Designing a minibinder against an archaeal OB domain-containing protein

The surface covered by this binder had three main parts: a loop near the target's N-terminus, a patch of beta strands, and a C-terminal helix bearing both hydrophobic and charged side chains. The target was an OB domain-containing protein from Archaea, and the binder was an 80-residue helical miniprotein.

Target sequence: MNSYSPQYRPSAKPRRISEIKTADEQIQVVGLIVDKRESSIVLDDGSGRINVLFEDPGLVKDVDVGSKVRVFGTPLNIEDTHEIHAEIIQKLDKLDLDLYKKVIHEVRKFEKELQQ

Starting binder: NKEKREKFFGDDGEYYLKINAENVLKGLLPIFVRKNKKEIKKKIEEAEEAGSEELKKKVERLIKKFIQAVETIKELIKNQ

In silico complex, binder last:
């Protein structure tokens, strides 16, 4: 019997930007790039905006302002700033963003019930 | 980066990444189902071990809400 479920690594949790918490570990967020800088982008998903920081500029070589992307990473320093340290940025060319928001709303609604 | 993918995707990482890259919406439902079925199974086992009717009733409500969420998400995606 393996009593240490911790070797199982859970998938990154989908989050709306407005719902990101310091306790969240690995998250995924989908939205539009509204600003692109050398070592960061700003992502807007309709619920909020968040700075996405990365070390490898190659993560954003194929995306620009207006691109729909999914960002996988870890939330950072939440109190007065909304930041994610990104590990993966994935371009999503054909995403219906409004429909994605509705799906994520239902996902988060149930997850909140599960935590009660 | 294969190592980074494994860090964020767990046991279903490569399939999850591939599906979501091509059709993010269709990929959300299986992941939601698999993840929360595991959590609900844990709660069922805890309620049975405790022998608590209160916990069993709580789990039954969660299962009902889970099914409702799955059907809502399925209908949203189906109308694509």
């Amino acid at each position: 019997m393996n009593s240490y479920s911790p070797q199982y690594r859970p998938s990154a949790k989908p989050r709306r930007i407005s719902e990101i918490k310091t306790a969240d570990e690995q998250i995924q967020v989908v939205g539009l790039i509204v600003d692109k800088r050398e070592s960061s982008i700003v992502l807007d998903d309709g619920s909020g905006r968040i700075n996405v920081l990365f070390e490898d500029p190659g993560l954003v070589k194929d995306v620009d302002v207006g691109s729909k992307v999914r960002v996988f990473g870890t939330p950072l320093n939440i109190e007065d700033t909304h930041e994610i340290h990104a590990e993966i940025i994935q371009k999503l060319d054909k995403l219906d963003l409004d429909l994605y928001k509705k799906v994520i709303h239902e996902v988060r609604k149930f997850e909140k019930e599960l935590q009660q | 980066n294969k190592e980074k993918r494994e860090k964020f995707f767990g046991d279903d990482g490569e399939y999850y990444l591939k599906i979501n890259a091509e059709n993010v919406l269709k990929g959300l439902l299986p992941i939601f189902v698999r993840k929360n079925k595991k959590e609900i199974k844990k709660k069922i086992e805890e309620a049975e071990e405790a022998g608590s009717e209160e916990l069993k009733k709580k789990v039954e409500r969660l299962i009902k809400k889970f099914i409702q969420a799955v059907e809502t998400i399925k209908e949203l995606i189906k109308n694509q």

Every structure and outcome here was computed, with a model's score for the predicted interface standing in for a binding experiment. Each trial altered the best design so far, called the template, and was compared with it. Changes always refer to the binder, and the target's residues are labelled as such.

1. L17V+L28K+F32L+K65N ranked far worse than the starting template. Originally, L28 had rested against target Y100, V103 and I104, F32 against target V107 and F110, and K65 had formed a salt bridge with target E113. L17 had no consistent contact. The variant could not be placed reliably, so a charge amid hydrophobic residues at position 28 was only one possible cause.

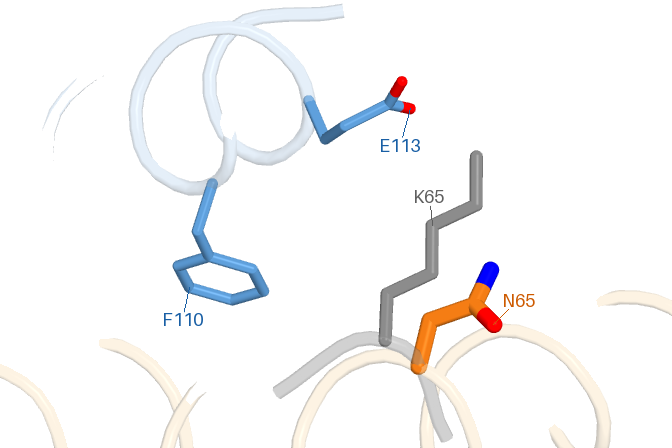
K65N overlaid on the template's pose, with the old side chain in gray, the new one in orange and target F110 and E113 in blue. Only one of the repeated predictions is pictured each time, with dashes for its possible hydrogen bonds; the text follows the consensus of the predictions, so the two can differ.

2. L25R+F66V was far inferior by the score, and its position on the target was uncertain. L25 had nestled among target L95, L99, Y100 and V103, while F66 had met target F110. Arginine probably suited that oily patch poorly, although its effect could not be separated from the valine's.

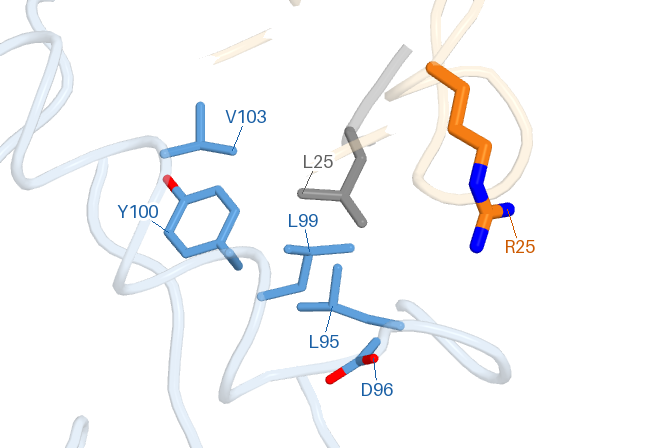
L25R overlaid on the template's pose, among target L95, L99, Y100 and V103.

3. With F32L+K38R, the design ranked lower. Leucine at position 32, in the binder's third helix, still touched target V107 but no longer reached target F110. K38 had only grazed target Y8, so the missing contact between aromatic rings seemed the likelier cost. A hydrogen bond from the binder's F9 backbone to target S11 also disappeared.

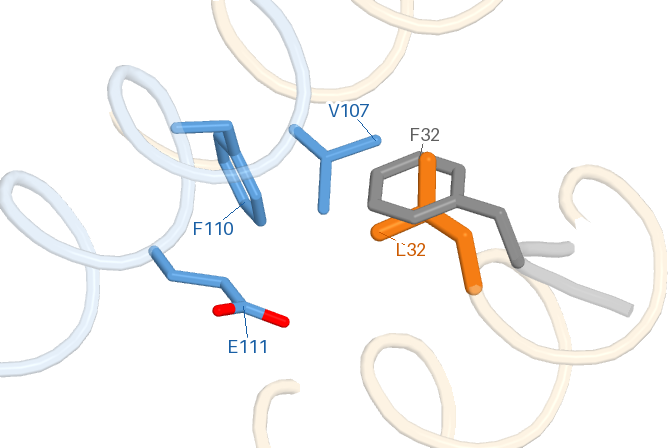
F32L beside target V107, F110 and E111.

4. K4F+R5T+L62F+L76I ranked about level with the template and was not kept. F4 touched target I88 as the lysine had, and position 5 stayed out of steady contact. I76 preserved the packing against target L99, K102 and V103, whereas F62 held target L114 but let go of target F110 and E113. As a group, these substitutions appeared tolerable.

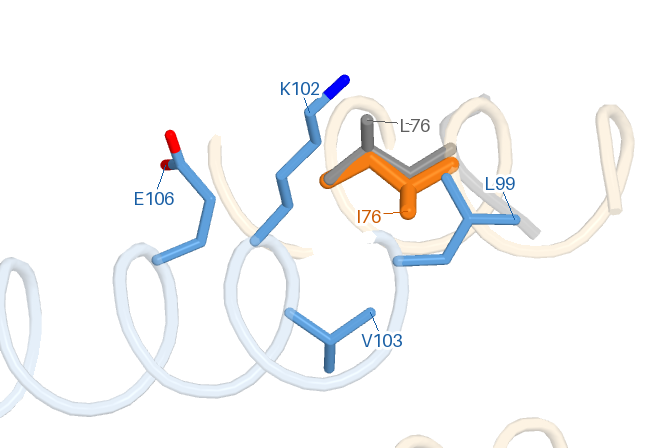
L76I beside target L99, K102, V103 and E106.

5. N20F+L28Y ranked far lower, leaving no trustworthy model of the complex. N20, in a binder loop, had merely brushed target Q90, while L28 had sat against the target's helix. Tyrosine may have been too bulky there, though the new ring in the loop could also have interfered.

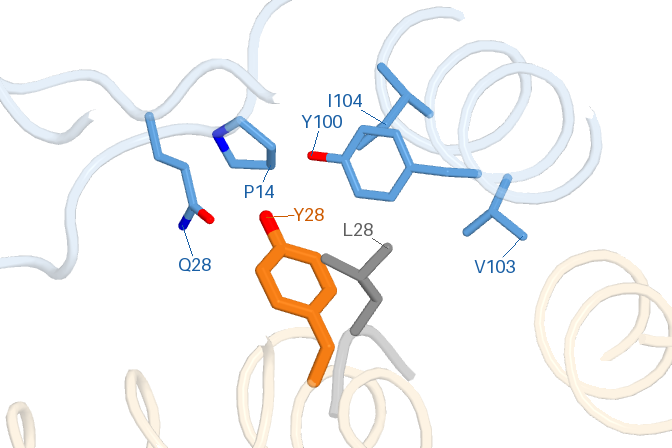
L28Y overlaid on the template's pose, near target P14, Y100, V103 and I104.

6. The pair K7R+I73A was inferior by the score. Arginine maintained the salt bridge to target E87. In the binder's fifth helix, however, I73 had leaned on target V103 and E106, and alanine scarcely reached the valine. That lost packing was the more plausible explanation, along with the binder's K4 slipping off target I88.

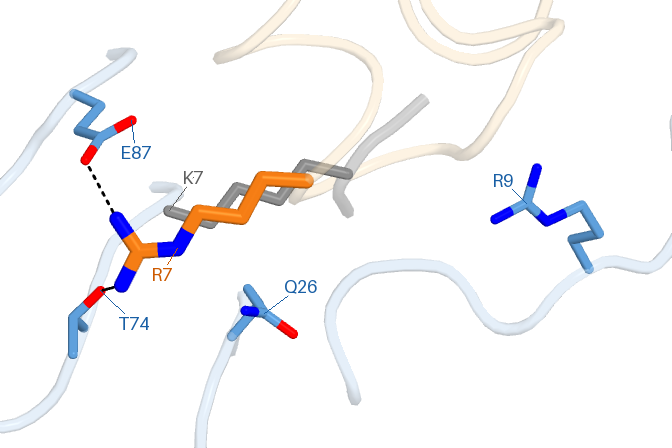
K7R near target R9, Q26, T74 and E87.

7. F32P+K38I ranked worse. Like leucine before it, proline kept target V107 and lost target F110, and it may also have strained the binder's helix. I38 found no lasting partner. New hydrogen bonds from the binder's D12 and Y16 to the target's N-terminal loop apparently did not compensate.

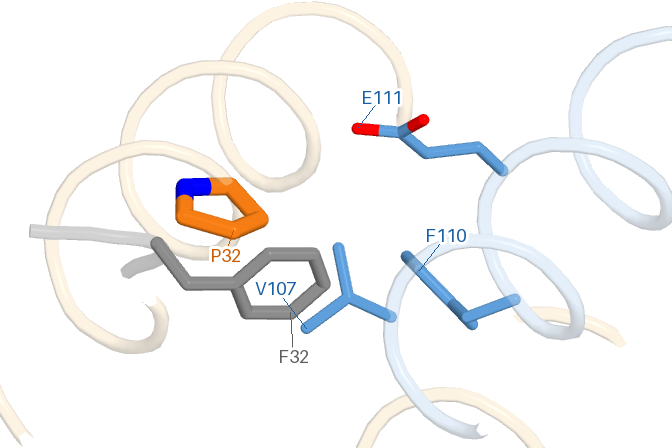
F32P beside target V107, F110 and E111.

8. A21F+K35W ranked higher and became the template. F21 stayed against target Q90 and added a backbone hydrogen bond to it. W35 gave up the lysine's salt bridge with target E111 to lie against target P10 and K13. The binder's N20 backbone also bonded to target R70. Broader contact with the strands and loop may have helped, but neither change was tested alone.

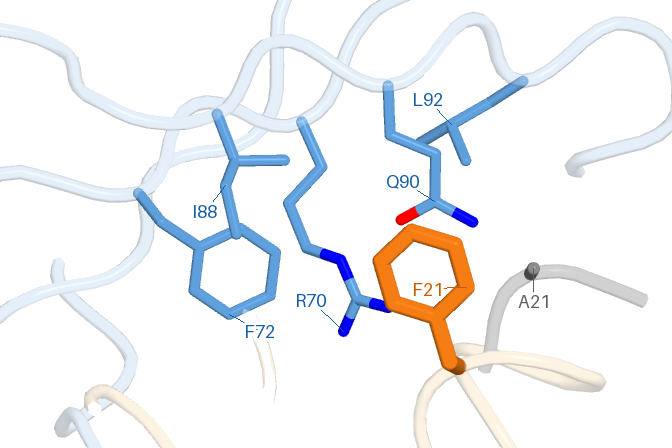
A21F near target R70, F72, I88, Q90 and L92.

9. Against the new template, F9K+N36L ranked far worse and gave no dependable placement. F9 had covered target F72 and bonded through its backbone to target S11, while N36 had touched target F110. Putting a charged side chain where two rings had met was a plausible problem, as was disturbing the binder's loop at position 36.

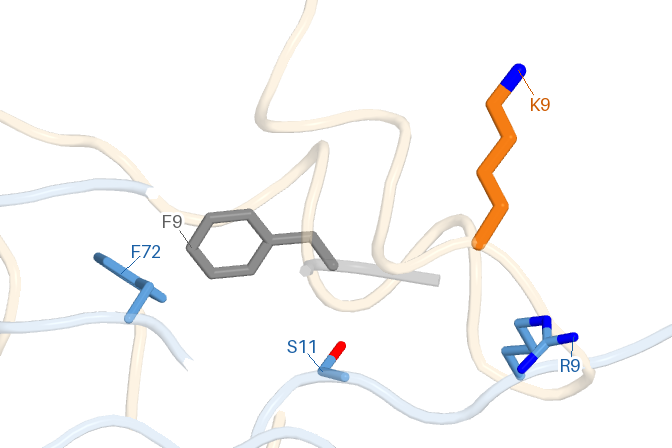
F9K overlaid on the template's pose, near target R9, S11 and F72.

10. R5A+F21I proved inferior by the score. R5 had only skimmed target I88, so alanine removed little direct contact. Isoleucine lost the backbone hydrogen bond and most of the packing that F21 had made with target Q90, and the binder's L28 left target P14. A side chain branching so near the backbone may have fitted awkwardly at position 21.

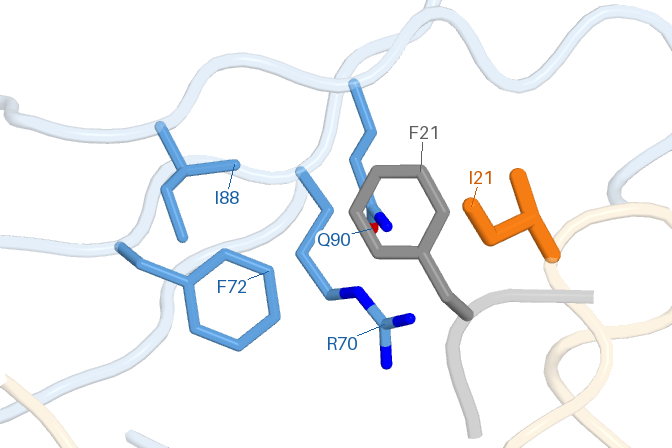
F21I near target R70, F72, I88 and Q90.

11. F32L+N36F+L76K+I77V ranked far lower, with no reliable binding geometry. L76 had lain against target L99, K102 and V103, so lysine would have brought a positive charge near both hydrophobic residues and another lysine. F32 and N36 had each touched target F110, and I77 had hardly reached target V103. Several of these changes could have contributed.

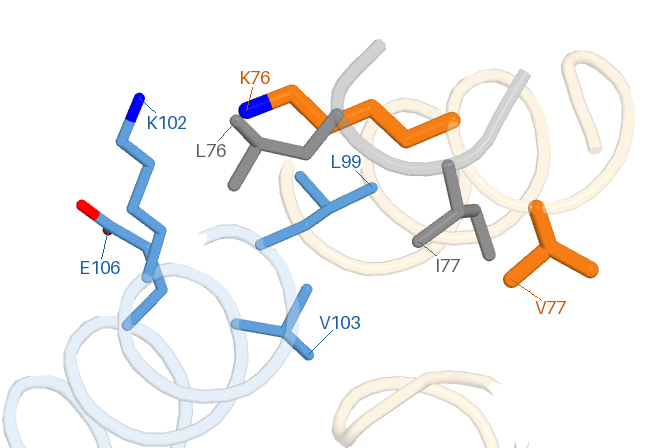
L76K+I77V overlaid on the template's pose, beside target L99, K102, V103 and E106.

12. K7R+L28I left the ranking essentially unchanged, and the template stayed. Arginine again preserved the salt bridge with target E87. Isoleucine kept target Y100 while trading target P14 for target V103. Both swaps conserved the original chemistry, and the result added to the suspicion that I73A had caused the drop in trial 6.

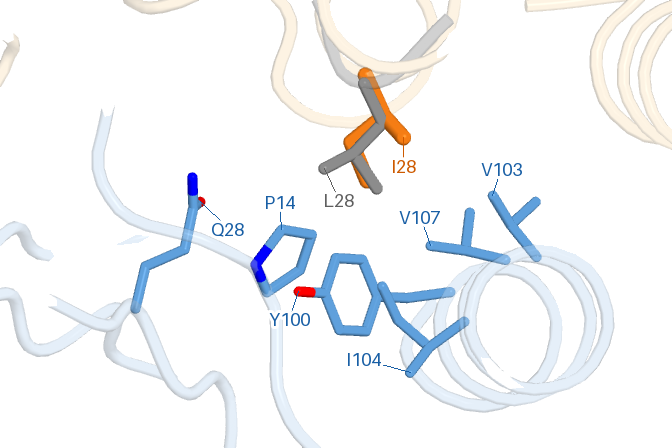
L28I among target P14, Y100, V103 and I104.

13. F8W+F21A+W35R+F66K was superior by the score and was carried forward. W8, in the binder's first helix, kept the phenylalanine's place among target A12, Q26, F72, G73, E87 and I88, and added a hydrogen bond to that glutamate, as tryptophan's ring NH allows. R35 replaced packing with hydrogen bonds to target S11 and A12. The restored A21 touched target K94 instead of target Q90, and K66 still lay against target F110. The new polar contacts may have driven the gain, and rings at positions 21 and 66 were evidently dispensable in this combination.

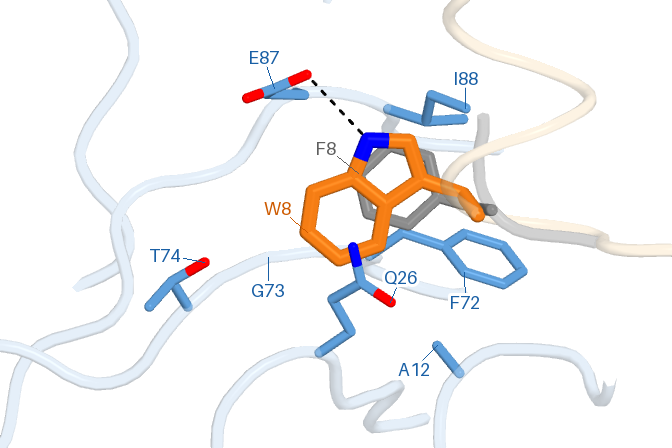
F8W among target A12, Q26, F72, E87 and I88.

14. K7Q+L28T ranked better and took over as the template. Glutamine gave up the salt bridge to target E87, but the binder's K4 formed one instead. Threonine kept the leucine's contacts with target Y100 and V103 in less space. Elsewhere, the binder's Y16 backbone bonded to target R70, while W8 lost its hydrogen bond to target E87. These exchanges did not clearly explain the improvement.

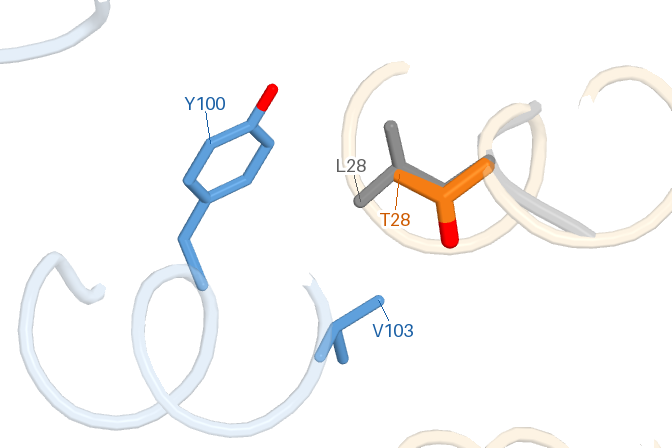
L28T beside target Y100 and V103.

15. With R34P+R35H, the design was far inferior by the score and could not be positioned with confidence. R34 had rested on target Y8, and R35 had hydrogen-bonded to target S11 and A12. Proline may have distorted the end of the third helix, and histidine probably lacked arginine's reach toward the target's loop.

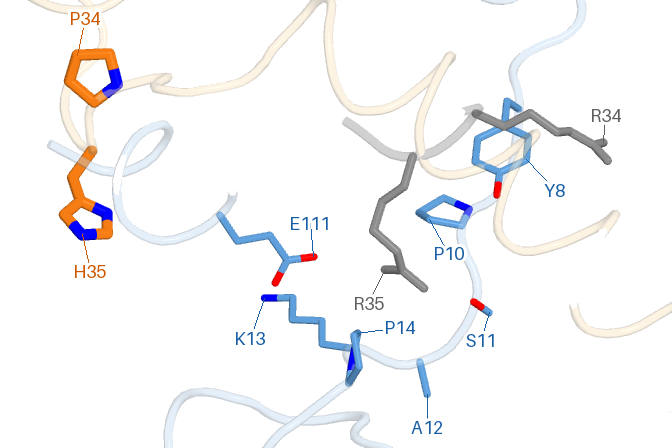
R34P+R35H overlaid on the template's pose, near target Y8, P10, S11 and A12.

16. K43D+L62N ranked far worse. In the binder's fourth helix, aspartate lost the lysine's contact with target L114. N62 still touched that leucine but no longer met target E113, and farther away the binder's I19 came off target Q90 and L92. Short polar side chains seemed a poor cover for the hydrophobic end of the target's helix.

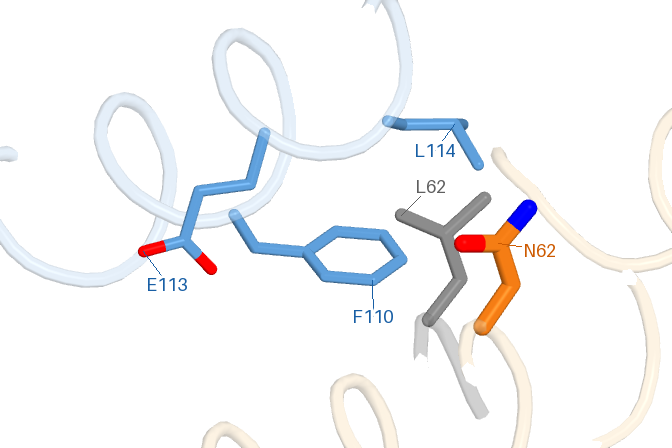
L62N beside target F110, E113 and L114.

17. N36D+E39D ranked far lower. Both positions still touched target L114, so the local contacts did not account for the fall. Added negative charge near target E111 was one possibility. The larger visible difference was at the binder's Y16, which lost its packing against target Q28 and its backbone hydrogen bonds to target R70 and Q90.

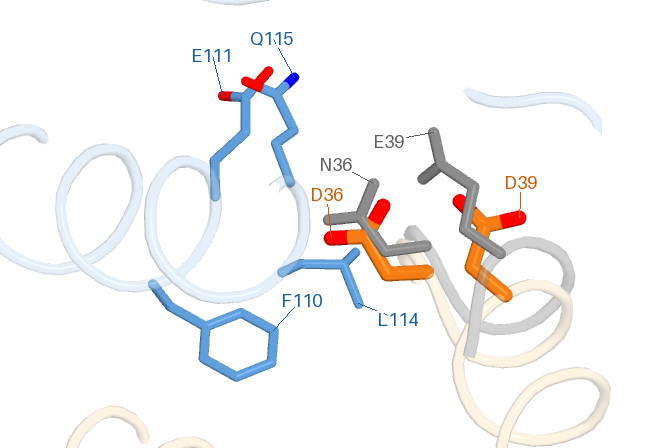
N36D+E39D near target F110, E111, L114 and Q115.

18. The combination D11L+D12P was far inferior by the score. D11 had hydrogen-bonded to the backbone of target R9, and D12 to target Y8. Leucine retained only packing against that tyrosine, and proline made no consistent contact. Losing these polar links probably loosened the pairing of the two loops, and the binder's K4 and W8 also shed contacts.

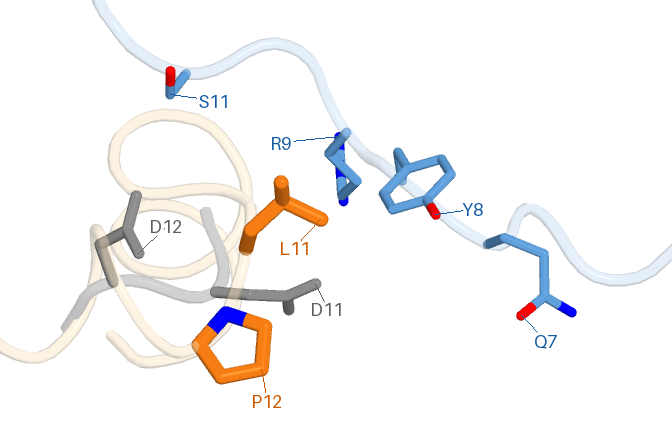
D11L+D12P beside target Q7, Y8, R9 and S11.

19. Y16N+I40V ranked far worse. From the binder's second helix, Y16 had spanned target S11, Q28, R70, F72 and Q90 through packing and hydrogen bonds. Asparagine kept only the bond to target S11. Valine lost the isoleucine's contact with target F110 and just grazed target L114. Removing the tyrosine looked like the greater loss, though the two were not separated.

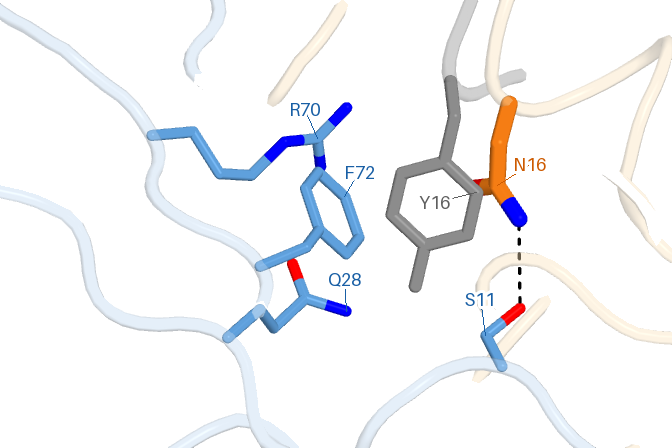
Y16N among target S11, Q28, R70 and F72.

The best design overall was the template from trial 14. It differed from the start by K7Q+F8W+L28T+K35R+F66K, ranked far higher than the starting binder, and had a confidently predicted interface.

Final binder: NKEKREQWFGDDGEYYLKINAENVLKGTLPIFVRRNKKEIKKKIEEAEEAGSEELKKKVERLIKKKIQAVETIKELIKNQ

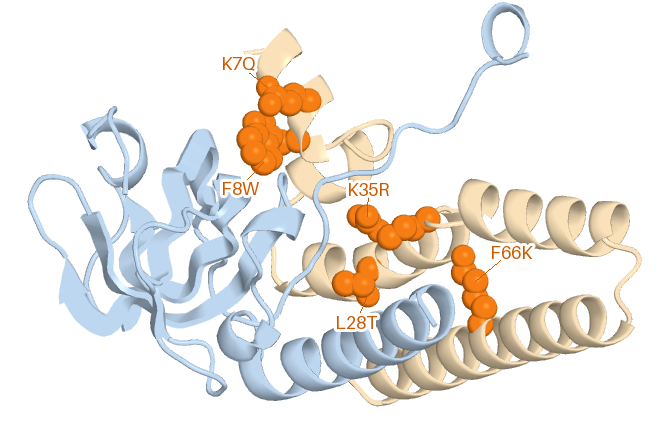
The final complex, with the target in pale blue, the binder in pale orange and the side chains that differ from the start as orange spheres.

What did this target want from a binder? Because changes always came in groups, the preferences at single positions remained inferences. On the target's strands, the predictions favored aromatic binder residues at positions 8, 9 and 16, gathered around target F72, with a positive side chain such as K4 near target E87. Along the target's N-terminal loop, they favored hydrogen-bonding partners, supplied by the binder's D11, D12 and R35.

On the target's helix, the predictions favored mostly hydrophobic cover. The binder's L25, I73 and L76 lay over the stretch from target L99 to V103, F32 reached target F110, and L62 met target L114. Position 28 accepted leucine, isoleucine or threonine, and position 66 accepted phenylalanine or lysine.

The changes to avoid, by these predictions, were charges at binder positions 9, 25, 28 and 76, a bulky ring at 28, smaller side chains at 16, 32 and 73, and short polar ones at 43 and 62. Every variant that introduced a proline or replaced the binder's N36 also ranked lower. The best predicted binding came from a design that held the loop, strands and helix together, each with its own kind of chemistry.